Engineer: The target is N-alpha-acetyltransferase 50 from Mucorales: MPAHIDLGDVTKNNLGQVRVLHKALFPVNYGENFYNELLEAGEFAKLAYYNDVCVGTVCCRREVDESNPEKVKIYMMTLGVLEPYRHLGIGSALLKHIIQQAKLSEDVSQIYLHVQVSNTAAADFYKKNEFQVISTEKDYYKHIEPRDAYLLAYVI

The starting nanobody, numbered sequentially rather than by an antibody scheme, is: QVQLVESGGGLVQPGGSLRLSCVDSRSILSFYPVNWYRQAPGKERELVAALRIGGGEKYADSVKGRFTISRDNAKNTVYLQMRDLKPEDTAVYYCNLKGTFGSKRSPWGQGTQVTVSS

Backbone model:
């Protein structure tokens, strides 16, 4: 991990930082119950600091792997870094942490997420980190154009 | 800890309509994917409709054009609007989360019975 980048746990005392980052980075407005639920994510939710400034976050949920019910898939709901701090390895540090934690978990089969098909920068970022486009999900988004999303996965 | 409650089922004639509701007391339905499933007697539970985080909808081929999944965040409720009901739609209907931050699946509720009969 680069010397300027630190990862931190999400805790009851810093949930507000996650909320601020989400409002700055994503077109979502999660309520208080989202952030209370986030405390259950363990190592699959993290904050990122660049020189002690909180600039990024990753939040994942668990789900059953329907093709292998004894396994778990990790769904990456959000991963983002504030624009002035992009291209400094922070997003990669967050993603590598999630991959490492998935590999340490005996029951995780894959990590996956959706990326809007027009978001080529995000798709390229995940491909550089060994994610593969598994499919294109038509009409995944209801209210934004284009509506289609790539399904990207990292198989364990 | 997470409890989803299904309601709105009943006895209806072929061609009729029903609207099923899925609620929870913790106001979590707006940010987890919610699916509707059904289970007919002697059959396995099957996916009927999915409401994805991006807002897009998926349907089983057998219900496309007749069923609509939707969400009302103000009421913390997910709906399944069923139209043009057929005898083969008779089943117990369940809503379920695709997973949470802490676990891979929410517990199954009791479901709500839909019976389509003349």
């Amino acid at each position: 991990m680069p010397a300027h980048i630190d990862l931190g746990d999400v805790t009851k005392n810093n949930l507000g930082q996650v909320r601020v980052l989400h409002k700055a980075l994503f077109p979502v407005n999660y309520g208080e119950n989202f952030y209370n639920e986030l405390l259950e994510a363990g190592e699959f939710a993290k904050l990122a600091y660049y020189n002690d400034v909180c600039v990024g976050t990753v939040c994942c949920r668990r789900e059953v792997d329907e093709s292998n019910p004894e396994k778990v898939k990790i769904y990456m709901m959000t991963l983002g870094v504030l624009e002035p701090y992009r291209h400094l390895g922070i997003g990669s540090a967050l993603l590598k942490h999630i991959i490492q934690q998935a590999k340490l978990s005996e029951d995780v089969s894959q990590i996956y997420l959706h990326v809007q098909v027009s978001n080529t920068a995000a798709a390229d970022f995940y491909k550089k980190n060994e994610f593969q486009v598994i499919s294109t999900e038509k009409d995944y988004y209801k209210h934004i154009e284009p509506r289609d999303a790539y399904l990207l996965a990292y198989v364990i | 800890q997470v409890q989803l409650v299904e309601s709105g089922g009943g006895l209806v004639q072929p061609g009729g309509s029903l609207r099923l509701s899925c609620v929870d007391s913790r106001s979590i339905l707006s940010f987890y994917p919610v699916n509707w499933y059904r289970q007919a007697p002697g059959k396995e539970r099957e996916l009927v409709a999915a409401l994805r985080i991006g807002g897009g909808e998926k349907y089983a081929d057998s219900v496309k054009g007749r069923f609509t999944i939707s969400r009302d965040n103000a009421k913390n409720t997910v709906y399944l609007q069923m139209r043009d009901l057929k005898p083969e739609d008779t089943a117990v209907y369940y809503c379920n989360l695709k997973g949470t931050f802490g676990s891979k699946r929410s517990p199954w509720g009791q479901g709500t019975q839909v019976t389509v009969s003349s």

Analyst: All structures and binding effects here come from computation, not measurement.

Engineer: Is the Y32F/R52E variant a stronger binder?

Analyst: Yes, it is predicted to be stronger, and it becomes the template. Binder Phe32 still rests against target Arg61 but, lacking the hydroxyl, loses the hydrogen bond to Glu37. Binder Glu52 gives up arginine's salt bridge to target Glu137 and its contacts with Lys138, Asp139 and Tyr140. These losses don't explain the gain.

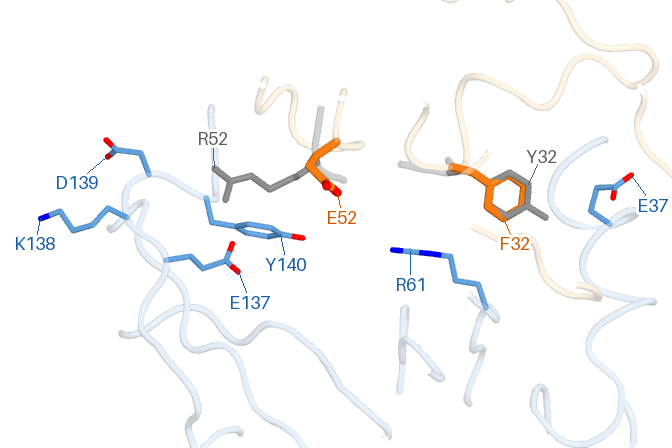
R52E and Y32F near target Glu37, Arg61, Glu137 and Tyr140, with old side chains gray, new ones orange and target residues blue. These views use one predicted model apiece and draw its polar contacts as dashes; the text goes by what most predictions agree on, which may be fewer bonds.

Engineer: Is F31Y/F101K neutral as far as binding goes?

Analyst: No, it is predicted to be highly detrimental, with no reliable placement of the binder. The template's Phe101 sits among target Phe34, Leu38, Ala41, Cys60 and Met77. A charged lysine probably suits that hydrophobic pocket poorly, though the two mutations aren't separated.

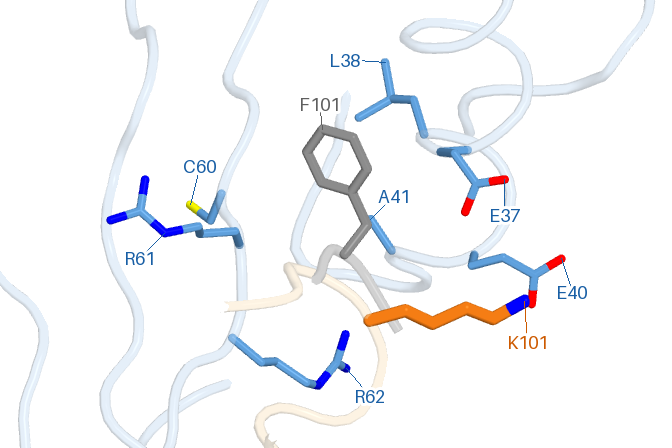
F101K superimposed on the template's pose, near target Leu38, Ala41 and Cys60.

Engineer: Does G54F/F101L improve binding?

Analyst: No, modelled binding is about the same, so the template stays. Binder Leu101 keeps target Phe34 and Leu38 but no longer reaches Ala41, Cys60 or Met77. Binder Phe54 adds packing against target Tyr140 and Tyr141 and a backbone hydrogen bond with Lys142. Gain and loss may cancel.

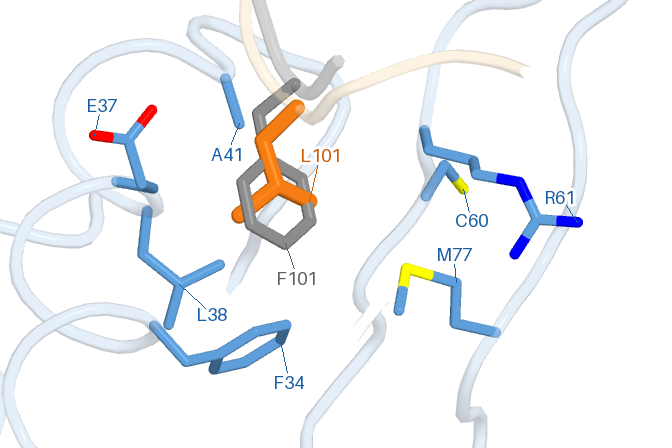
F101L among target Phe34, Leu38, Ala41, Cys60 and Met77.

Engineer: Does the P33D/F101H variant bind more strongly?

Analyst: No, it is predicted to be far weaker, and no dependable complex emerges. In the template, Pro33 and Phe101 both lean on target Arg61. Losing proline's rigidity could loosen the binder's CDR1 loop, and histidine may be too polar for the pocket.

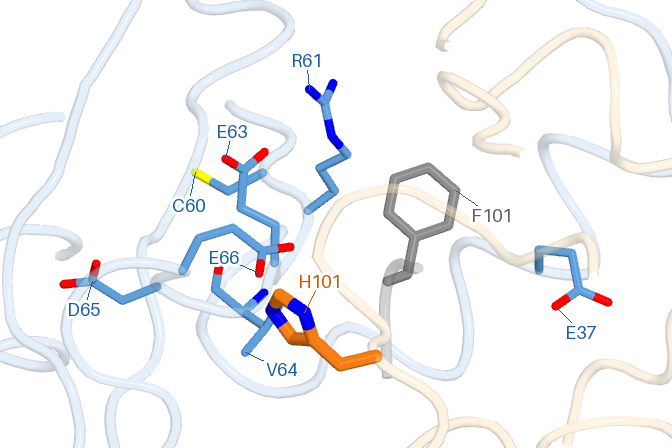
F101H overlaid on the template's pose, with target Glu37, Cys60, Arg61 and Glu63.

Engineer: Is K104R/R105E a neutral change?

Analyst: Yes, about neutral in the prediction, and it isn't kept. Binder Arg104 retains lysine's contacts with target Glu63, Val64, Pro69 and Val72, adding Arg62. Binder residue 105 lies against target Val64 with either charge, so the interface changes little.

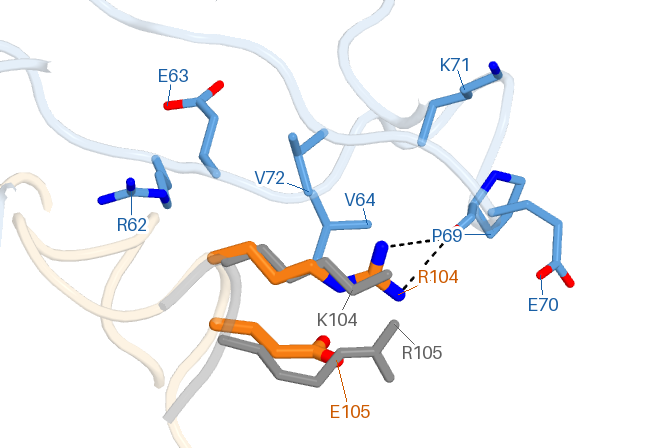
K104R and R105E beside target Arg62, Glu63, Val64 and Val72.

Engineer: Is the I28S/G102V variant an improvement?

Analyst: No, a predicted regression. Binder Ser28 trades packing on target Glu37 for a hydrogen bond, and binder Val102 meets target Glu40. However, binder Arg26 loses its salt bridge to target Glu37, and binder Phe101 its backbone hydrogen bond to target Arg62. Those losses may outweigh the additions.

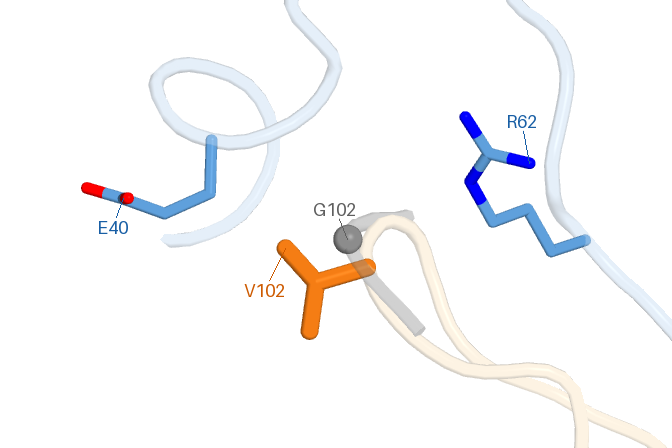
G102V beside target Glu40 and Arg62.

Engineer: Does F31E/G55D make a stronger binder?

Analyst: No, it is computed to be weaker. Binder Glu31 keeps target Tyr30 and Phe34, leaves Asn33 and hydrogen-bonds to the Gly31 backbone. Binder Asp55 engages target Lys142 and His143. The contacts alone don't explain the drop, though placing a carboxylate against aromatic rings may be costly.

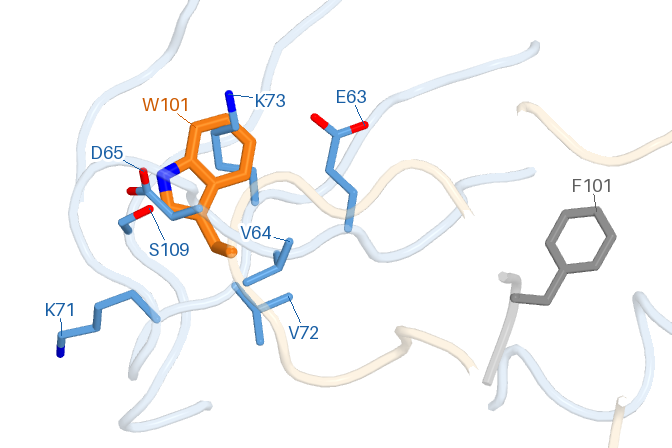
F31E with target Tyr30, Gly31, Asn33 and Phe34.

Engineer: Does I28L/K104R leave binding unchanged?

Analyst: No, the predicted effect is detrimental. Binder Leu28 keeps target Glu37 and picks up Asn33, which binder Phe31 lets go. Binder Arg104 reproduces lysine's contacts. Such small differences offer no clear cause.

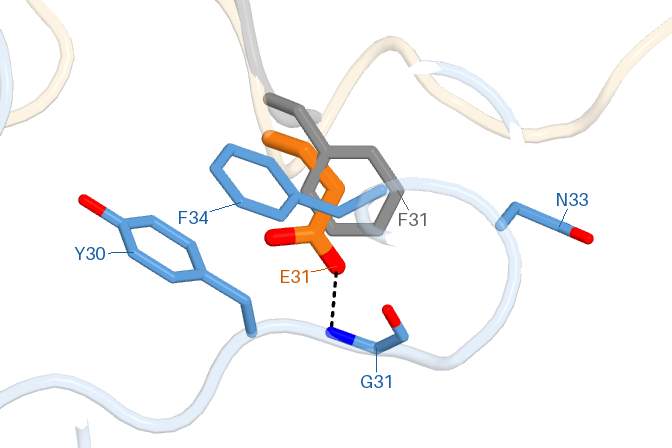
K104R near target Glu63, Val64, Pro69 and Val72.

Engineer: Does F31Y/I53P represent an improvement?

Analyst: Yes, a predicted improvement, and this is the new template. Binder Tyr31 keeps an aromatic ring against target Tyr30 and Phe34 and adds a hydrogen bond to the Gly31 backbone, as glutamate did, but without the charge. Binder Pro53 only grazes target Arg61, where isoleucine had no lasting contact, and may stiffen CDR2. Either mutation could be responsible.

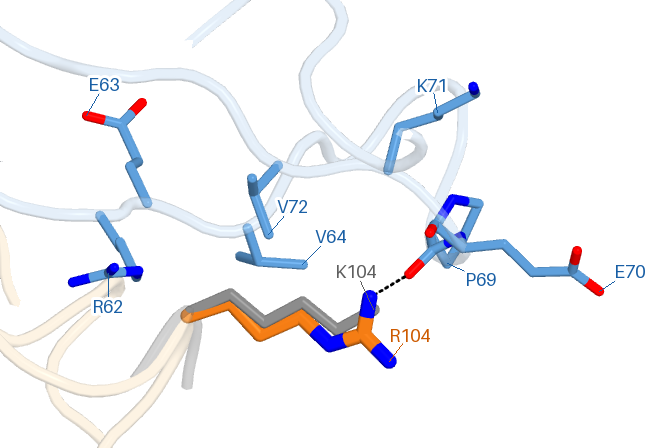

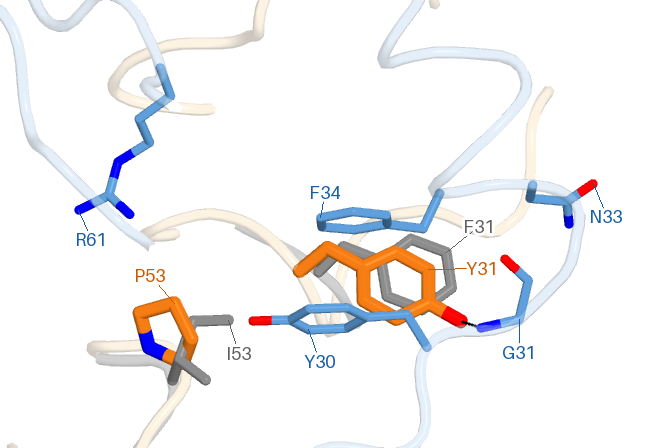

F31Y and I53P with target Tyr30, Gly31, Phe34 and Arg61.

Engineer: Is the Y31F/F101V variant a tighter binder?

Analyst: No, it is expected to be much weaker, with no trustworthy binding geometry. Reverting binder position 31 removes the hydroxyl, but earlier templates docked with phenylalanine there. Suspicion therefore falls on binder Val101, probably too short to fill the pocket.

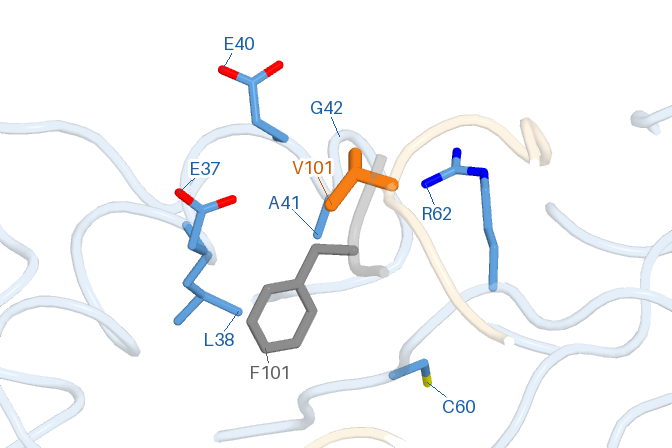
F101V placed on the template's pose, near target Leu38, Ala41 and Cys60.

Engineer: Is R26K/P33A neutral for binding?

Analyst: No, it is modelled as severely detrimental, leaving the binder's position uncertain. The template's Arg26 forms a salt bridge with target Glu37, and its Pro33 touches target Arg61. Lysine keeps the charge but has less reach, while alanine frees the backbone. Either could matter.

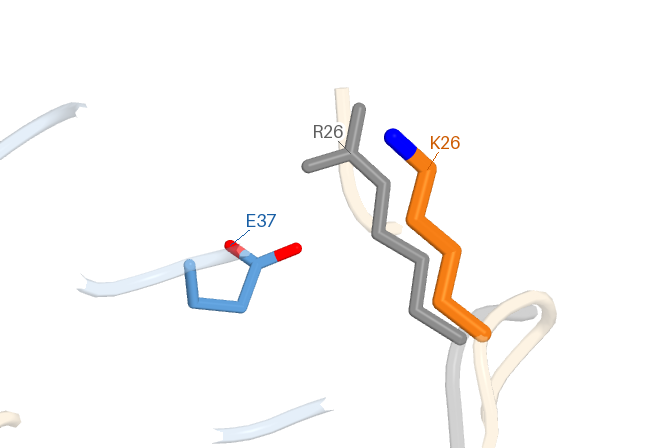
R26K superimposed on the template's pose, beside target Glu37.

Engineer: Does K104R/S106D improve on the template?

Analyst: No, it is a large predicted regression. Binder Arg104 loses lysine's contacts with target Glu63, Val64, Pro69 and Val72, holding only the Glu70 backbone. Binder Asp106, like serine, finds no stable partner, and binder Lys98 loses a salt bridge to target Glu63. CDR3 seems to lose much of its grip here.

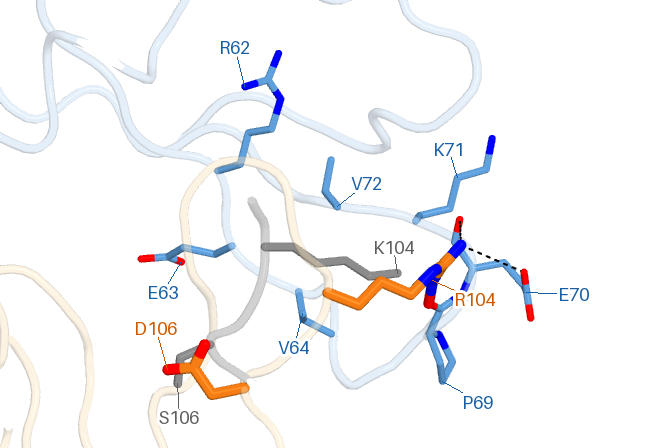
K104R and S106D near target Glu63, Val64, Glu70 and Val72.

Engineer: Is the G54A/S106D variant a stronger binder?

Analyst: Yes, stronger by prediction, and it becomes the template. Where glycine only brushed target Lys142, binder Ala54 makes a backbone hydrogen bond with it and nestles against target Tyr140 and Tyr141. Binder Asp106 now contacts target Glu63 and hydrogen-bonds to the Val64 backbone, while binder Lys104 leaves Val64 for a salt bridge with target Asp107. Both loops change, so the credit can't be divided.

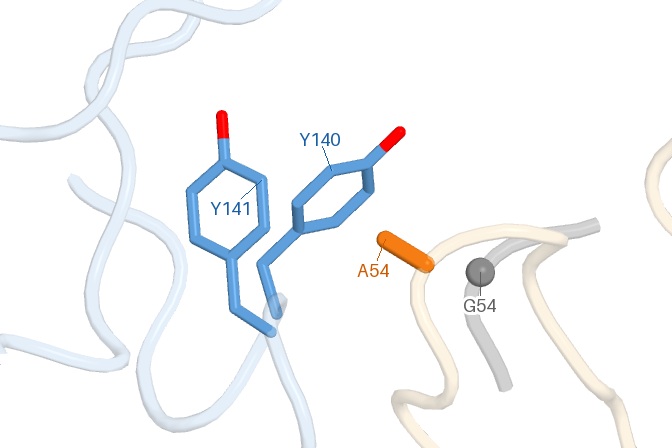
G54A beside target Tyr140 and Tyr141.

Engineer: Is K98R/K104R a neutral change?

Analyst: No, it is computed to be very detrimental. Binder Arg98 gains a salt bridge to target Glu63, and binder Arg104 keeps target Asp107 but loses Val72. The nanobody shifts, breaking the links from its Arg26 to target Glu37 and from its Ala54 to target Lys142. The bulkier side chains may fit only at the other loops' expense.

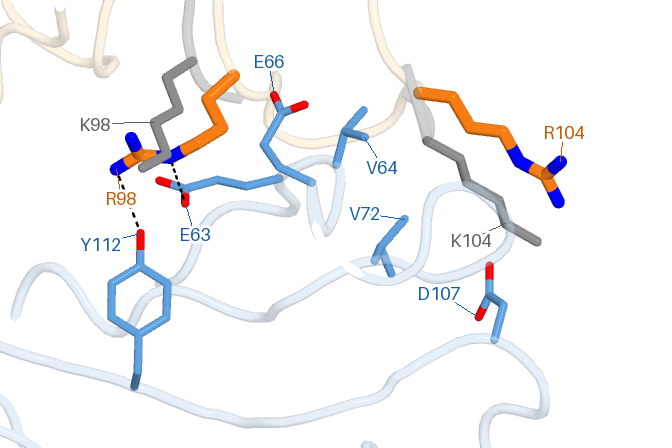
K98R and K104R with target Glu63, Val64, Val72 and Asp107.

Engineer: Does F32Q/P33Y improve binding?

Analyst: No, the prediction is a steep regression, without a credible docked structure. The template's Phe32 and Pro33 both press against target Arg61. A polar glutamine and a bulky tyrosine plausibly disrupt that fit.

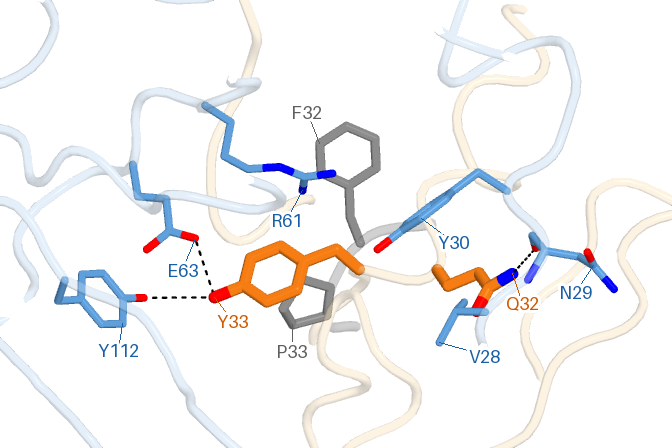
P33Y and F32Q overlaid on the template's pose, near target Tyr30, Arg61 and Glu63.

Engineer: Which design is best overall?

Analyst: The one carrying F31Y/Y32F/R52E/I53P/G54A/S106D, predicted to bind far better than the start, with a confidently modelled interface: QVQLVESGGGLVQPGGSLRLSCVDSRSILSYFPVNWYRQAPGKERELVAALEPAGGEKYADSVKGRFTISRDNAKNTVYLQMRDLKPEDTAVYYCNLKGTFGSKRDPWGQGTQVTVSS

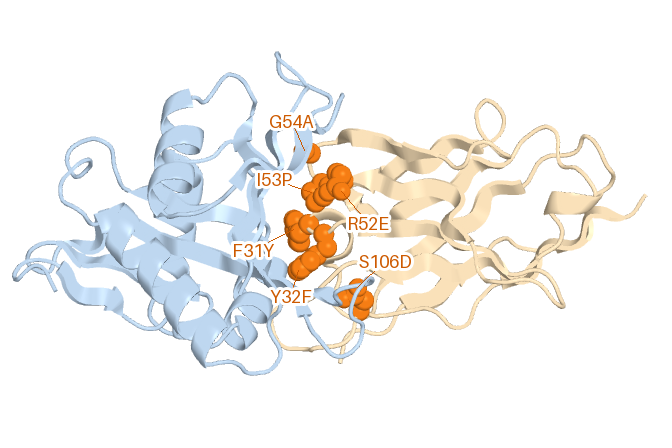
The final complex, with the target pale blue, the binder pale orange and side chains that differ from the start as orange spheres.

Engineer: What does this target want from a binder?

Analyst: The predictions favor phenylalanine at binder position 101, filling the pocket around target Phe34, Leu38 and Met77. Leucine is tolerated alongside G54F. In CDR1, they favor Arg26 pairing with target Glu37, Tyr31 offering a ring and a hydrogen bond near target Tyr30, and Phe32 and Pro33 against target Arg61.

In CDR2, the favored design has Glu52, Pro53 and a small Ala54, with backbone hydrogen bonds to target Tyr140 and Lys142. In CDR3, it has Lys98 and Asp106 against target Glu63, and Lys104 paired with target Asp107.

The predictions argue against lysine, histidine, valine or tryptophan at binder position 101, and against replacing Pro33. Even the conservative K104R never appears in an improved variant. Because the mutations all come in pairs, each of these single-position preferences remains an inference.